# Reviewing an antibody Fv against a Brucella dehydratase

A glutamine stands out on one helix of the target, a polar side chain among largely hydrophobic neighbours. The protein is the putative pterin-4-alpha-carbinolamine dehydratase of Brucella melitensis biotype 2, and the binder is an antibody Fv.

Target sequence: MARNRLTESEMNEALRALDGWQKVDGREAITRSFKFKDFSTAFGFMAQAALYAEKLDHHPEWFNAYNRVDVTLATHSENGVTELDIKMARKMNAIAG

Starting design: VH: QVQLVQSGAEVKKPGSSVKVSCKASGGTFSNYLIHWVRQAPGQGLEWMGIISPKYGMAYYNQRFKGRVTITADESTSTAYMELSSLRSEDTAVYYCARFGVDDDGALIVDVWGQGTLVTVSS VL: DIVMTQTPLSLSVTPGQPASISCRSSQSLLNSEAWLLFHWYLQKPGQSPQLLIYEASNRFSGVPDRFSGSGSGTDFTLKISRVEAEDVGVYYCMQDPGGLLTFGQGTKLEIK

Predicted structure:
Amino acid sequence: MARNRLTESEMNEALRALDGWQKVDGREAITRSFKFKDFSTAFGFMAQAALYAEKLDHHPEWFNAYNRVDVTLATHSENGVTELDIKMARKMNAIAG
Amino acid sequence: QVQLVQSGAEVKKPGSSVKVSCKASGGTFSNYLIHWVRQAPGQGLEWMGIISPKYGMAYYNQRFKGRVTITADESTSTAYMELSSLRSEDTAVYYCARFGVDDDGALIVDVWGQGTLVTVSS
Amino acid sequence: DIVMTQTPLSLSVTPGQPASISCRSSQSLLNSEAWLLFHWYLQKPGQSPQLLIYEASNRFSGVPDRFSGSGSGTDFTLKISRVEAEDVGVYYCMQDPGGLLTFGQGTKLEIK
């Protein structure tokens, strides 16, 4: 899997196709907050995303409070956002429905 | 390659509890989740809940909340579903099913146990 | 709650003829990749359910190419181009948004 850091132009174009994701202010990362019906649904989202993250060997920074899951994606080894972060974001959007 | 083998059929009295086991072989047990699904005679499939064996966390269909407890034991590669306060309406075949990631990254429920018939009768 | 409605509930087909089963979700998945959450299962008589089609259109390993799936949004279709005796059983659609499994009520396929 290619892990090259995206250029600013490449990242902006990728974000146009990623509903709900945006750049983190002051950091080379992307973020989205997901809201669910209840805790059980939020946990189910996290469990599915974790399976995919483990397969991809690329893990989100996130936290959960009741029905909310806040996700931040970055590739620390590249000190920025890579296509792995985009793949993860796209899968998380699909899981959330 | 991955197989799920469930415990045998049970006959129970109303008001009692049943605990069905689901032993996995093949693959790495902590790398997938286990769903529980039941099917009453002549009826469709009804989802009961799911567990992550790696984290020991389960979540449930709200219709069963308070009566179902799902657990897992990584050392024996076994998941369990316990249903309490049994009623005749709980007579069903209970299935465990693996939720995992295939080689292409798809999230799928692809392996099912053989099913465990639980009969609740006076 | 999401309700998955299958049509028809029962289907009697002459061997060699085509069959089509529809599944409609009560809620639209607004994600452009909503089909990733949609799957089909076959439960043959006396057996556990088995995965048939995943992510709306992909045949699972060992599934004959006479089976095909399509659809998006709220409407999904399973087609069998030429029904064979081994295809008898109950077909279920399923969606798993947020990790919650919701099954359709099932479509029983019989040979006429």

All structures and outcomes here are computed, not measured at the bench. H: and L: mark the binder's heavy and light chains, and target residues have no prefix. Numbering runs sequentially along each chain and follows no antibody scheme.

Each mutant is made from, and compared with, the working design, meaning the best so far. Initially this is the starting design, which has no reliably modelled position on the target.

## Mutant 1

H:Lys54Tyr + H:Asp102Trp is predicted to bind no better than the start. Aromatics replace charges in CDR-H2 and CDR-H3, offering more surface to bury, but no dependable binding mode emerges. Neither edit is kept.

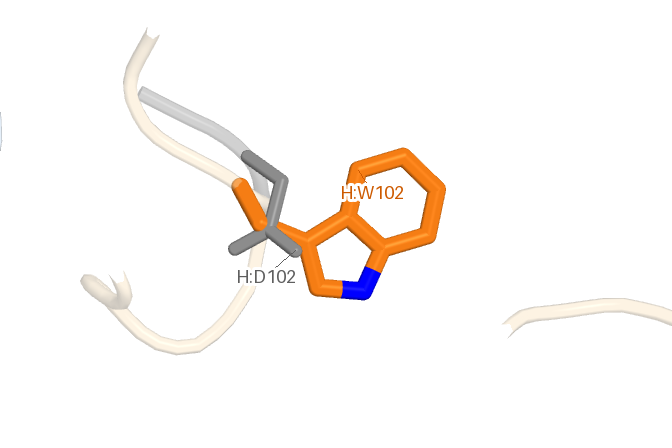
H:Asp102Trp has no target residue near enough to draw; close-ups show the old side chain in gray, the new one in orange and target residues in blue. Only one of the repeated predictions is pictured each time, with dashes for its possible hydrogen bonds; the discussion ignores those that don't recur across predictions.

## Mutant 2

H:Met57Val + L:Glu55Asp leaves predicted binding equally poor and is dropped. Both edits shorten a side chain, in CDR-H2 and CDR-L2 respectively, and the Fv's placement remains uncertain.

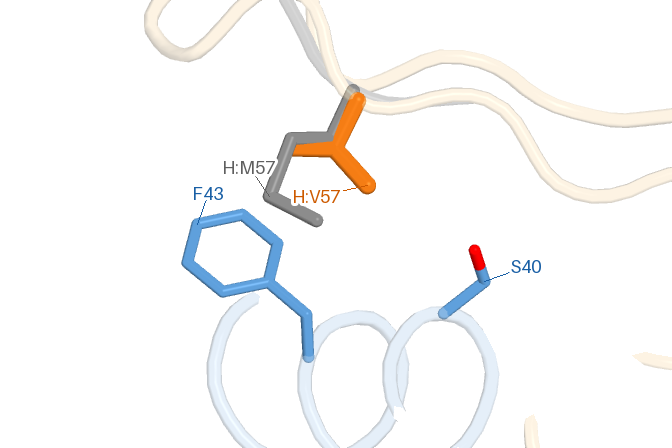
H:Met57Val is shown with target Ser40 and Phe43, the old binder overlaid on the new pose.

## Mutant 3

H:Leu107Asn + L:Gly98Asn is expected to be no stronger a binder. CDR-H3 trades a hydrophobic group for a short amide, and CDR-L3 gains the same amide. The complex stays unresolved, and the working design stands.

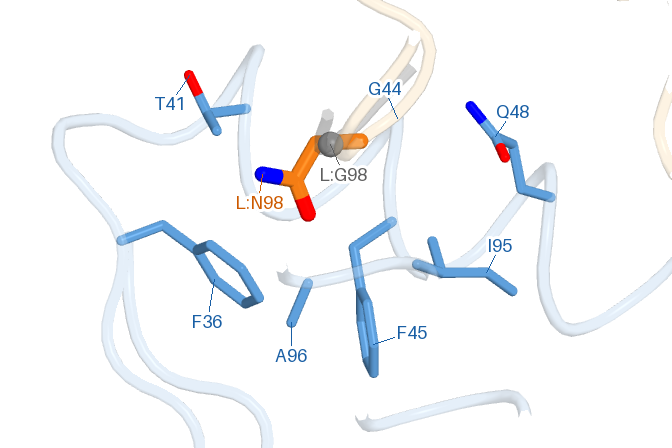
L:Gly98Asn is shown with target residues including Phe36, Gln48, Ile95 and Ala96.

## Mutant 4

H:Val101Leu + H:Gly105Leu is predicted to make no difference. The leucines add hydrophobic bulk to CDR-H3, and losing glycine should restrict the loop, yet no credible interface forms. Both are discarded.

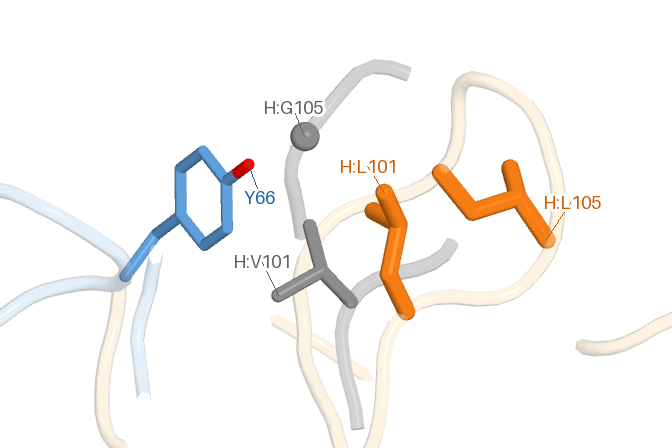
H:Val101Leu + H:Gly105Leu is shown with target Tyr66, the old binder superimposed on the new pose.

## Mutant 5

With H:Ala106Tyr + H:Leu107Ser, the Fv is predicted to bind as poorly as before. Shifting bulk one position along CDR-H3 yields no trustworthy contacts, and the pair is set aside.

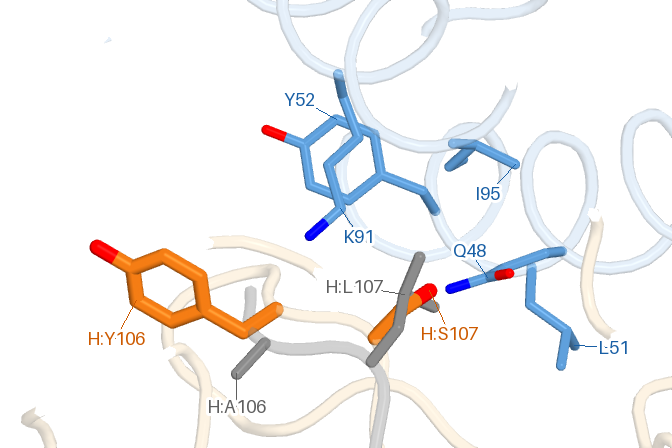
H:Ala106Tyr + H:Leu107Ser appears with target Gln48, Leu51, Tyr52, Lys91 and Ile95.

## Mutant 6

H:Val101Met + L:Asn31Val brings no predicted gain and is not retained. A longer, flexible side chain in CDR-H3 and a nonpolar one in CDR-L1 leave the binding geometry in doubt.

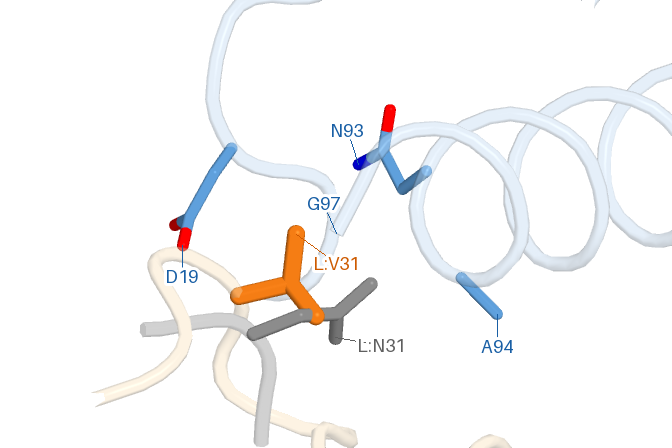
L:Asn31Val appears with target Asp19, Asn93, Ala94 and Gly97.

## Mutant 7

H:Tyr32Met + H:Asp103Trp is predicted to be neither helpful nor harmful. CDR-H1 loses a ring while CDR-H3 exchanges an acid for tryptophan. The Fv still cannot be placed reliably, and the edits are dropped.

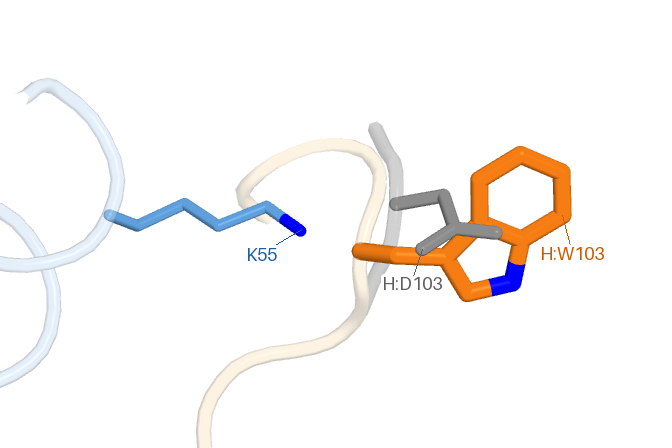
H:Asp103Trp is drawn with target Lys55.

## Mutant 8

H:Lys54Arg + H:Met57Ile is expected to be just as weak a binder as the start. These CDR-H2 edits preserve positive charge and hydrophobic character respectively, without settling the pose. Neither carries forward.

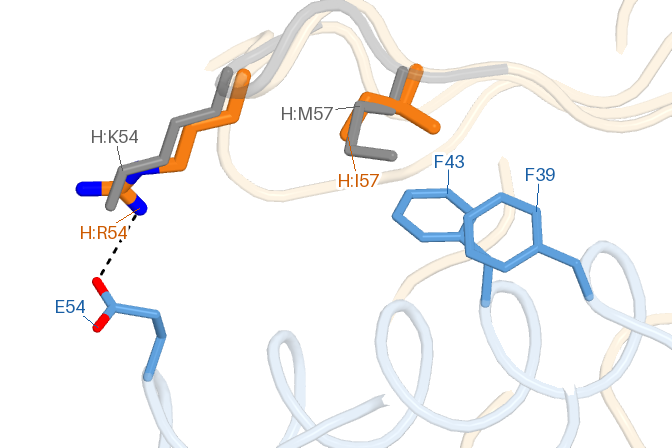
H:Lys54Arg + H:Met57Ile is drawn with target Phe39, Phe43 and Glu54.

## Mutant 9

For H:Met57Leu + H:Val101Trp, predicted binding is again no better. A branched side chain in CDR-H2 and a large ring in CDR-H3 give no interface firm enough to interpret, so the working design is unchanged.

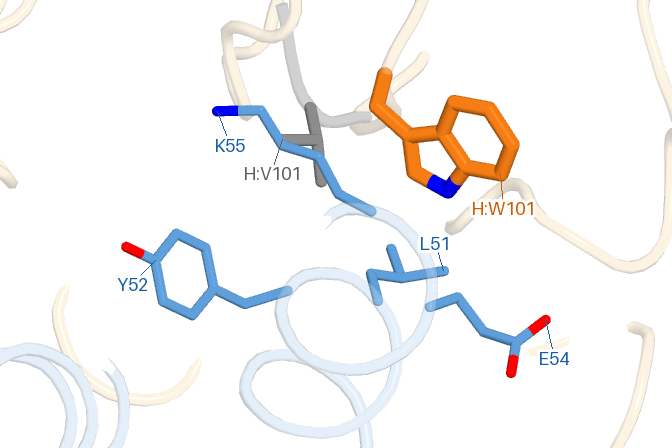
H:Val101Trp is shown with target Leu51, Tyr52, Glu54 and Lys55.

## Mutant 10

H:Leu107Gln + L:Gly98Ser is predicted to bind equally poorly and is discarded. CDR-H3 and CDR-L3 gain hydrogen-bonding groups, but the model finds no convincing arrangement for the complex.

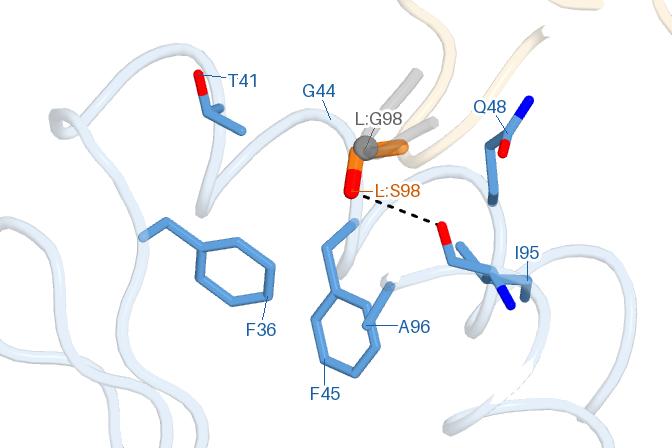
L:Gly98Ser is shown with target residues including Thr41, Gln48, Ile95 and Ala96.

## Mutant 11

H:Met57Phe + L:Gly98Gln is predicted to bind far better and becomes the working design. A defined interface now appears, with H:Phe57 in CDR-H2 resting against target Phe39 and Phe43, a ring among rings.

In CDR-L3, L:Gln98 lies against Phe36 and Ala96. Its backbone hydrogen-bonds to Gln48 and to the backbone of Ile95, while its side chain bonds to the backbone of Ala96. Glutamine plausibly combines the reach and polar tip needed to engage the target's C-terminal end. The shorter asparagine and serine brought no gain here, but both came with the loss of H:Leu107 and without H:Phe57. Credit therefore belongs to the pair.

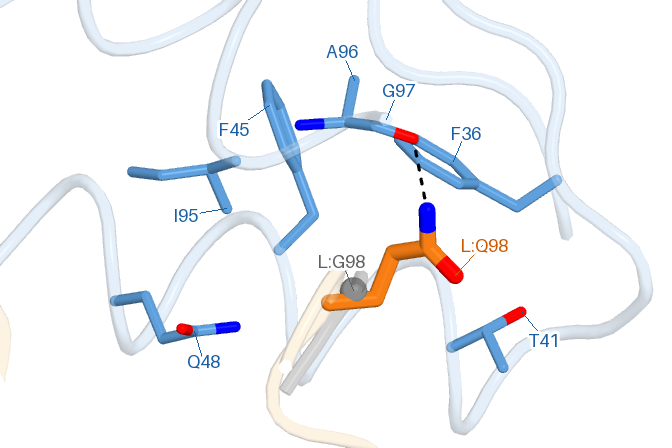
L:Gly98Gln is shown with target residues including Phe36, Gln48, Ile95 and Ala96.

## Mutant 12

H:Phe99Leu + L:Leu36Met is predicted to be helpful, and both edits carry forward. In CDR-H3, H:Phe99 contacts Gln48 and Leu51, whereas the leucine keeps only Gln48 in this model. Framework residue L:Met36 meets Ala94, as its predecessor does.

Elsewhere, H:Val101 gains Leu51 and H:Tyr55 loses Ala50. Removing the ring may let CDR-H3 settle differently along the helix, although the effects of the two edits cannot be separated.

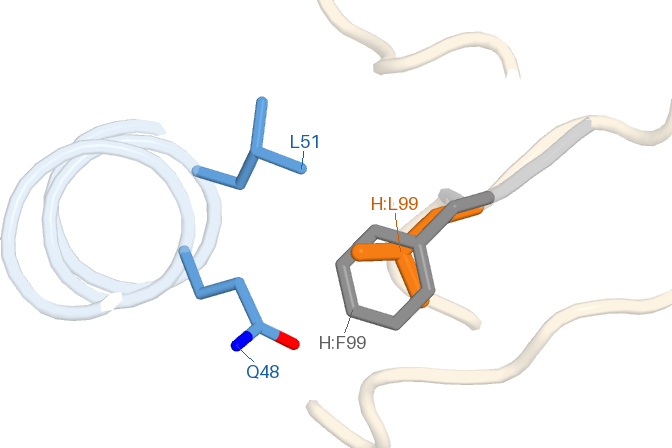
H:Phe99Leu appears with target Gln48 and Leu51.

## Mutant 13

H:Asn31Asp + H:Phe57Arg is predicted to be harmless but no improvement, so the working design stays. In CDR-H1, either residue at H:31 only grazes Leu51. H:Arg57 preserves the packing against Phe39 and Phe43 and turns the Ser40 contact into a hydrogen bond. H:Ser52 also picks up Phe43, H:Val101 reaches Tyr52, and L:Asn31 meets Asp19.

Arginine's long stem and flat guanidinium group can lie against aromatic rings, which may explain why it seems able to stand in for phenylalanine.

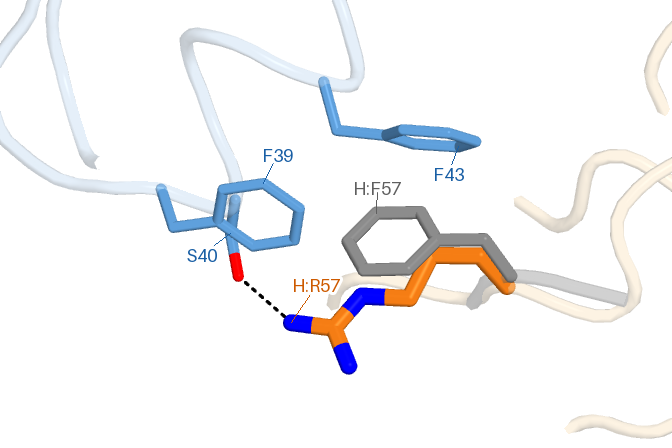
H:Phe57Arg appears with target Phe39, Ser40 and Phe43.

## Mutant 14

H:Ser52Asp + H:Asp102Asn is expected to be a stronger binder and becomes the working design. In CDR-H2, H:Ser52 has no consistent target contact, whereas H:Asp52 sits against Phe43. In CDR-H3, H:102 only brushes Lys55, before and after.

Further away, L:Met36 gains Arg90, L:Leu37 gains Ile95, and the backbone of L:Asp96 hydrogen-bonds to Gln48. An acid is no obvious partner for phenylalanine, so local chemistry explains little. The light-chain gains suggest that the whole Fv seats more closely, through either edit or both.

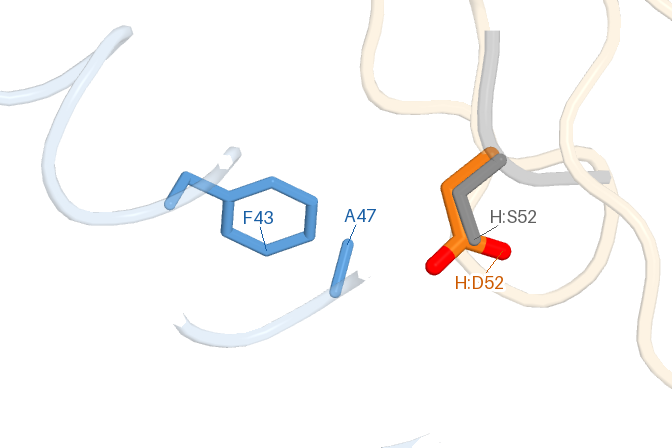
H:Ser52Asp is drawn with target Phe43 and Ala47.

## Mutant 15

H:Val101Tyr + L:Trp35Gln is predicted to be very harmful and is rejected. H:Val101 in CDR-H3 nestles against Leu51, Tyr52 and Lys55, while framework residue L:Trp35 makes only glancing contact with Arg90. After the edits, the complex can no longer be modelled with confidence.

Tyrosine may be too large for the valine's place, or the tryptophan may support the light chain's binding surface from within. Leucine, methionine and tryptophan at H:101 were tried only in designs with no settled pose, so they cannot decide the question.

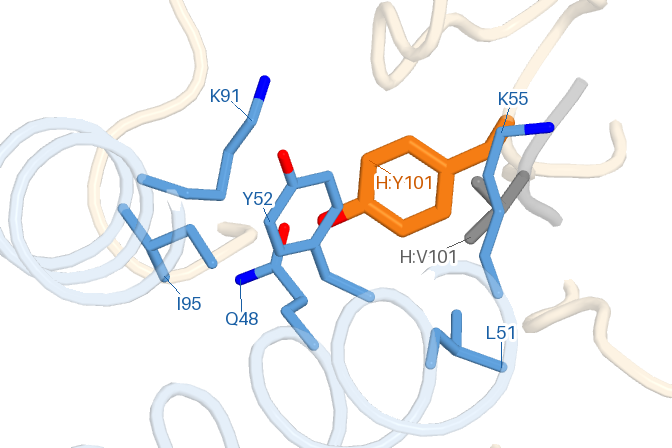
H:Val101Tyr is drawn with target residues including Gln48, Leu51, Tyr52 and Lys55.

## Mutant 16

H:Asn31Asp + L:Asp96Asn is predicted to bind worse and is dropped. H:31 remains peripheral, skimming Leu51 but no longer Glu54. In CDR-L3, L:Asn96 keeps the backbone hydrogen bond to Gln48.

However, L:Gln98 loses its own backbone bond to Gln48, and L:Leu37 loses Ile95. H:Leu99 gives up Leu51, which it touches in the working design. A new bond from L:Asn31 to the Gly97 backbone and contact between L:Gln98 and Thr41 apparently do not compensate. Because H:Asn31Asp was tolerated in mutant 13, suspicion falls on L:Asp96Asn, though that comparison involves a different background and partner edit.

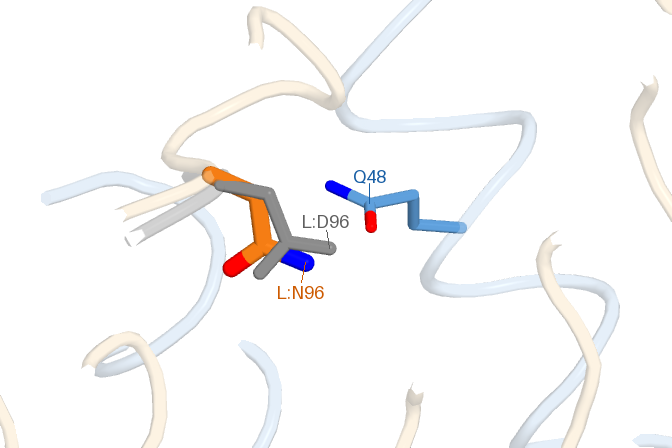
L:Asp96Asn is shown with target Gln48.

## Mutant 17

L:Leu37Val + L:Gln98His is expected to be a weaker binder and is not kept. At framework position L:37, the shorter valine holds Ala94 but falls short of Ile95. L:His98 retains the Ala96 packing and the backbone bond with Ile95, but exchanges Phe36 for Thr41 and Phe45. It also lacks glutamine's hydrogen bonds to Gln48 and Ala96.

The backbones of L:Asp96 and L:Gly99 release Gln48 too, and H:Leu99 loses Leu51, while L:Leu30 gains Asn93. The rigid ring may displace CDR-L3, although the shortened framework residue could also contribute.

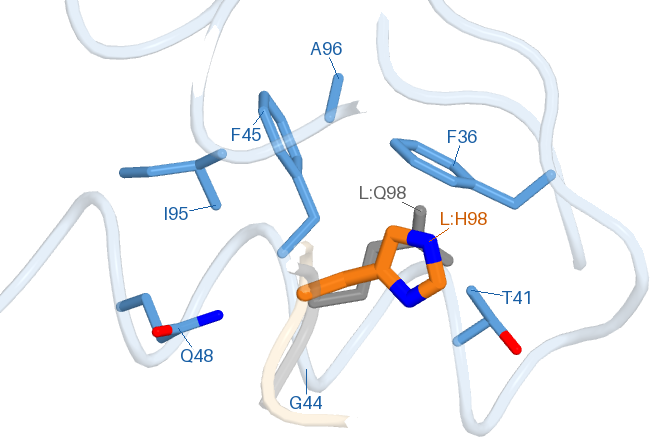
L:Gln98His is shown with target residues including Thr41, Phe45, Gln48 and Ala96.

## Mutant 18

H:Asp103Arg + L:Gln98Ile is predicted to be harmful, leaving the working design in place. H:Asp103 in CDR-H3 forms a salt bridge with Lys55, whereas arginine brings a like charge and hardly meets it. L:Ile98 keeps glutamine's packing and backbone bonds and adds Thr41, but its side chain cannot hydrogen-bond to Ala96.

H:Leu33 and H:Leu99 both lose Leu51, and L:Met36 loses Arg90, although L:Asn31 gains a bond to the Gly97 backbone. Each edit removes a polar interaction, so either could account for the decline.

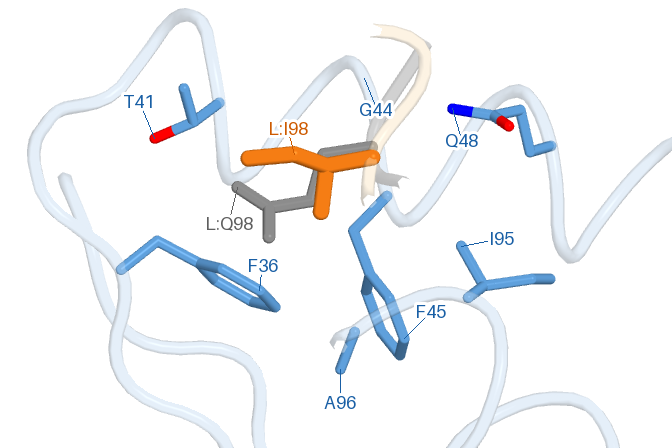
L:Gln98Ile is shown with target residues including Phe36, Thr41, Gln48 and Ala96.

## The final design

Mutant 14 is the best overall, with a confidently modelled interface and far better predicted binding than the start. It carries H:Ser52Asp + H:Met57Phe + H:Phe99Leu + H:Asp102Asn + L:Leu36Met + L:Gly98Gln.

Final sequence: VH: QVQLVQSGAEVKKPGSSVKVSCKASGGTFSNYLIHWVRQAPGQGLEWMGIIDPKYGFAYYNQRFKGRVTITADESTSTAYMELSSLRSEDTAVYYCARLGVNDDGALIVDVWGQGTLVTVSS VL: DIVMTQTPLSLSVTPGQPASISCRSSQSLLNSEAWMLFHWYLQKPGQSPQLLIYEASNRFSGVPDRFSGSGSGTDFTLKISRVEAEDVGVYYCMQDPQGLLTFGQGTKLEIK

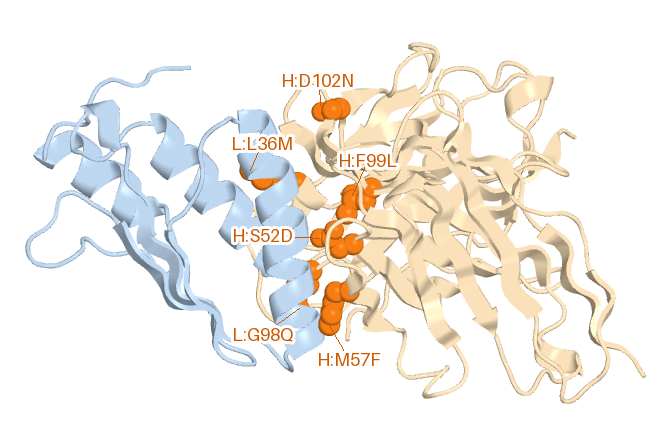
The whole final complex shows the target in pale blue, the binder in pale orange, and side chains that differ from the start as orange spheres.

## What this target wants from a binder

The predictions favor a binder that engages Gln48 through the CDR-L3 backbone at L:Asp96, L:Gln98 and L:Gly99. Glutamine is the preferred residue tried at L:98, where its amide also reaches the Ala96 backbone.

Around this polar centre, the models favor medium-sized aliphatic side chains. H:Leu33, H:Leu99, H:Val101 and H:Leu107 gather around Leu51, while L:Met36 and L:Leu37 cover the helix at Ala94 and Ile95. The Phe39 and Phe43 patch suits a large side chain with a flat face at H:57, either phenylalanine or apparently arginine, with H:Asp52 and H:Tyr55 also against Phe43. Acids answer the target's basic residues: H:Asp103 pairs with Lys55, L:Glu33 with Arg90, and L:Glu55 with Lys91.

The predictions argue against disturbing the backbone bonds to Gln48, neutralizing L:Asp96, placing histidine or isoleucine at L:98, shortening L:Leu37, or reversing the charge at H:103. The largest predicted loss comes from enlarging H:Val101 while replacing L:Trp35. Because every mutant pairs two edits, each single-position preference remains an inference.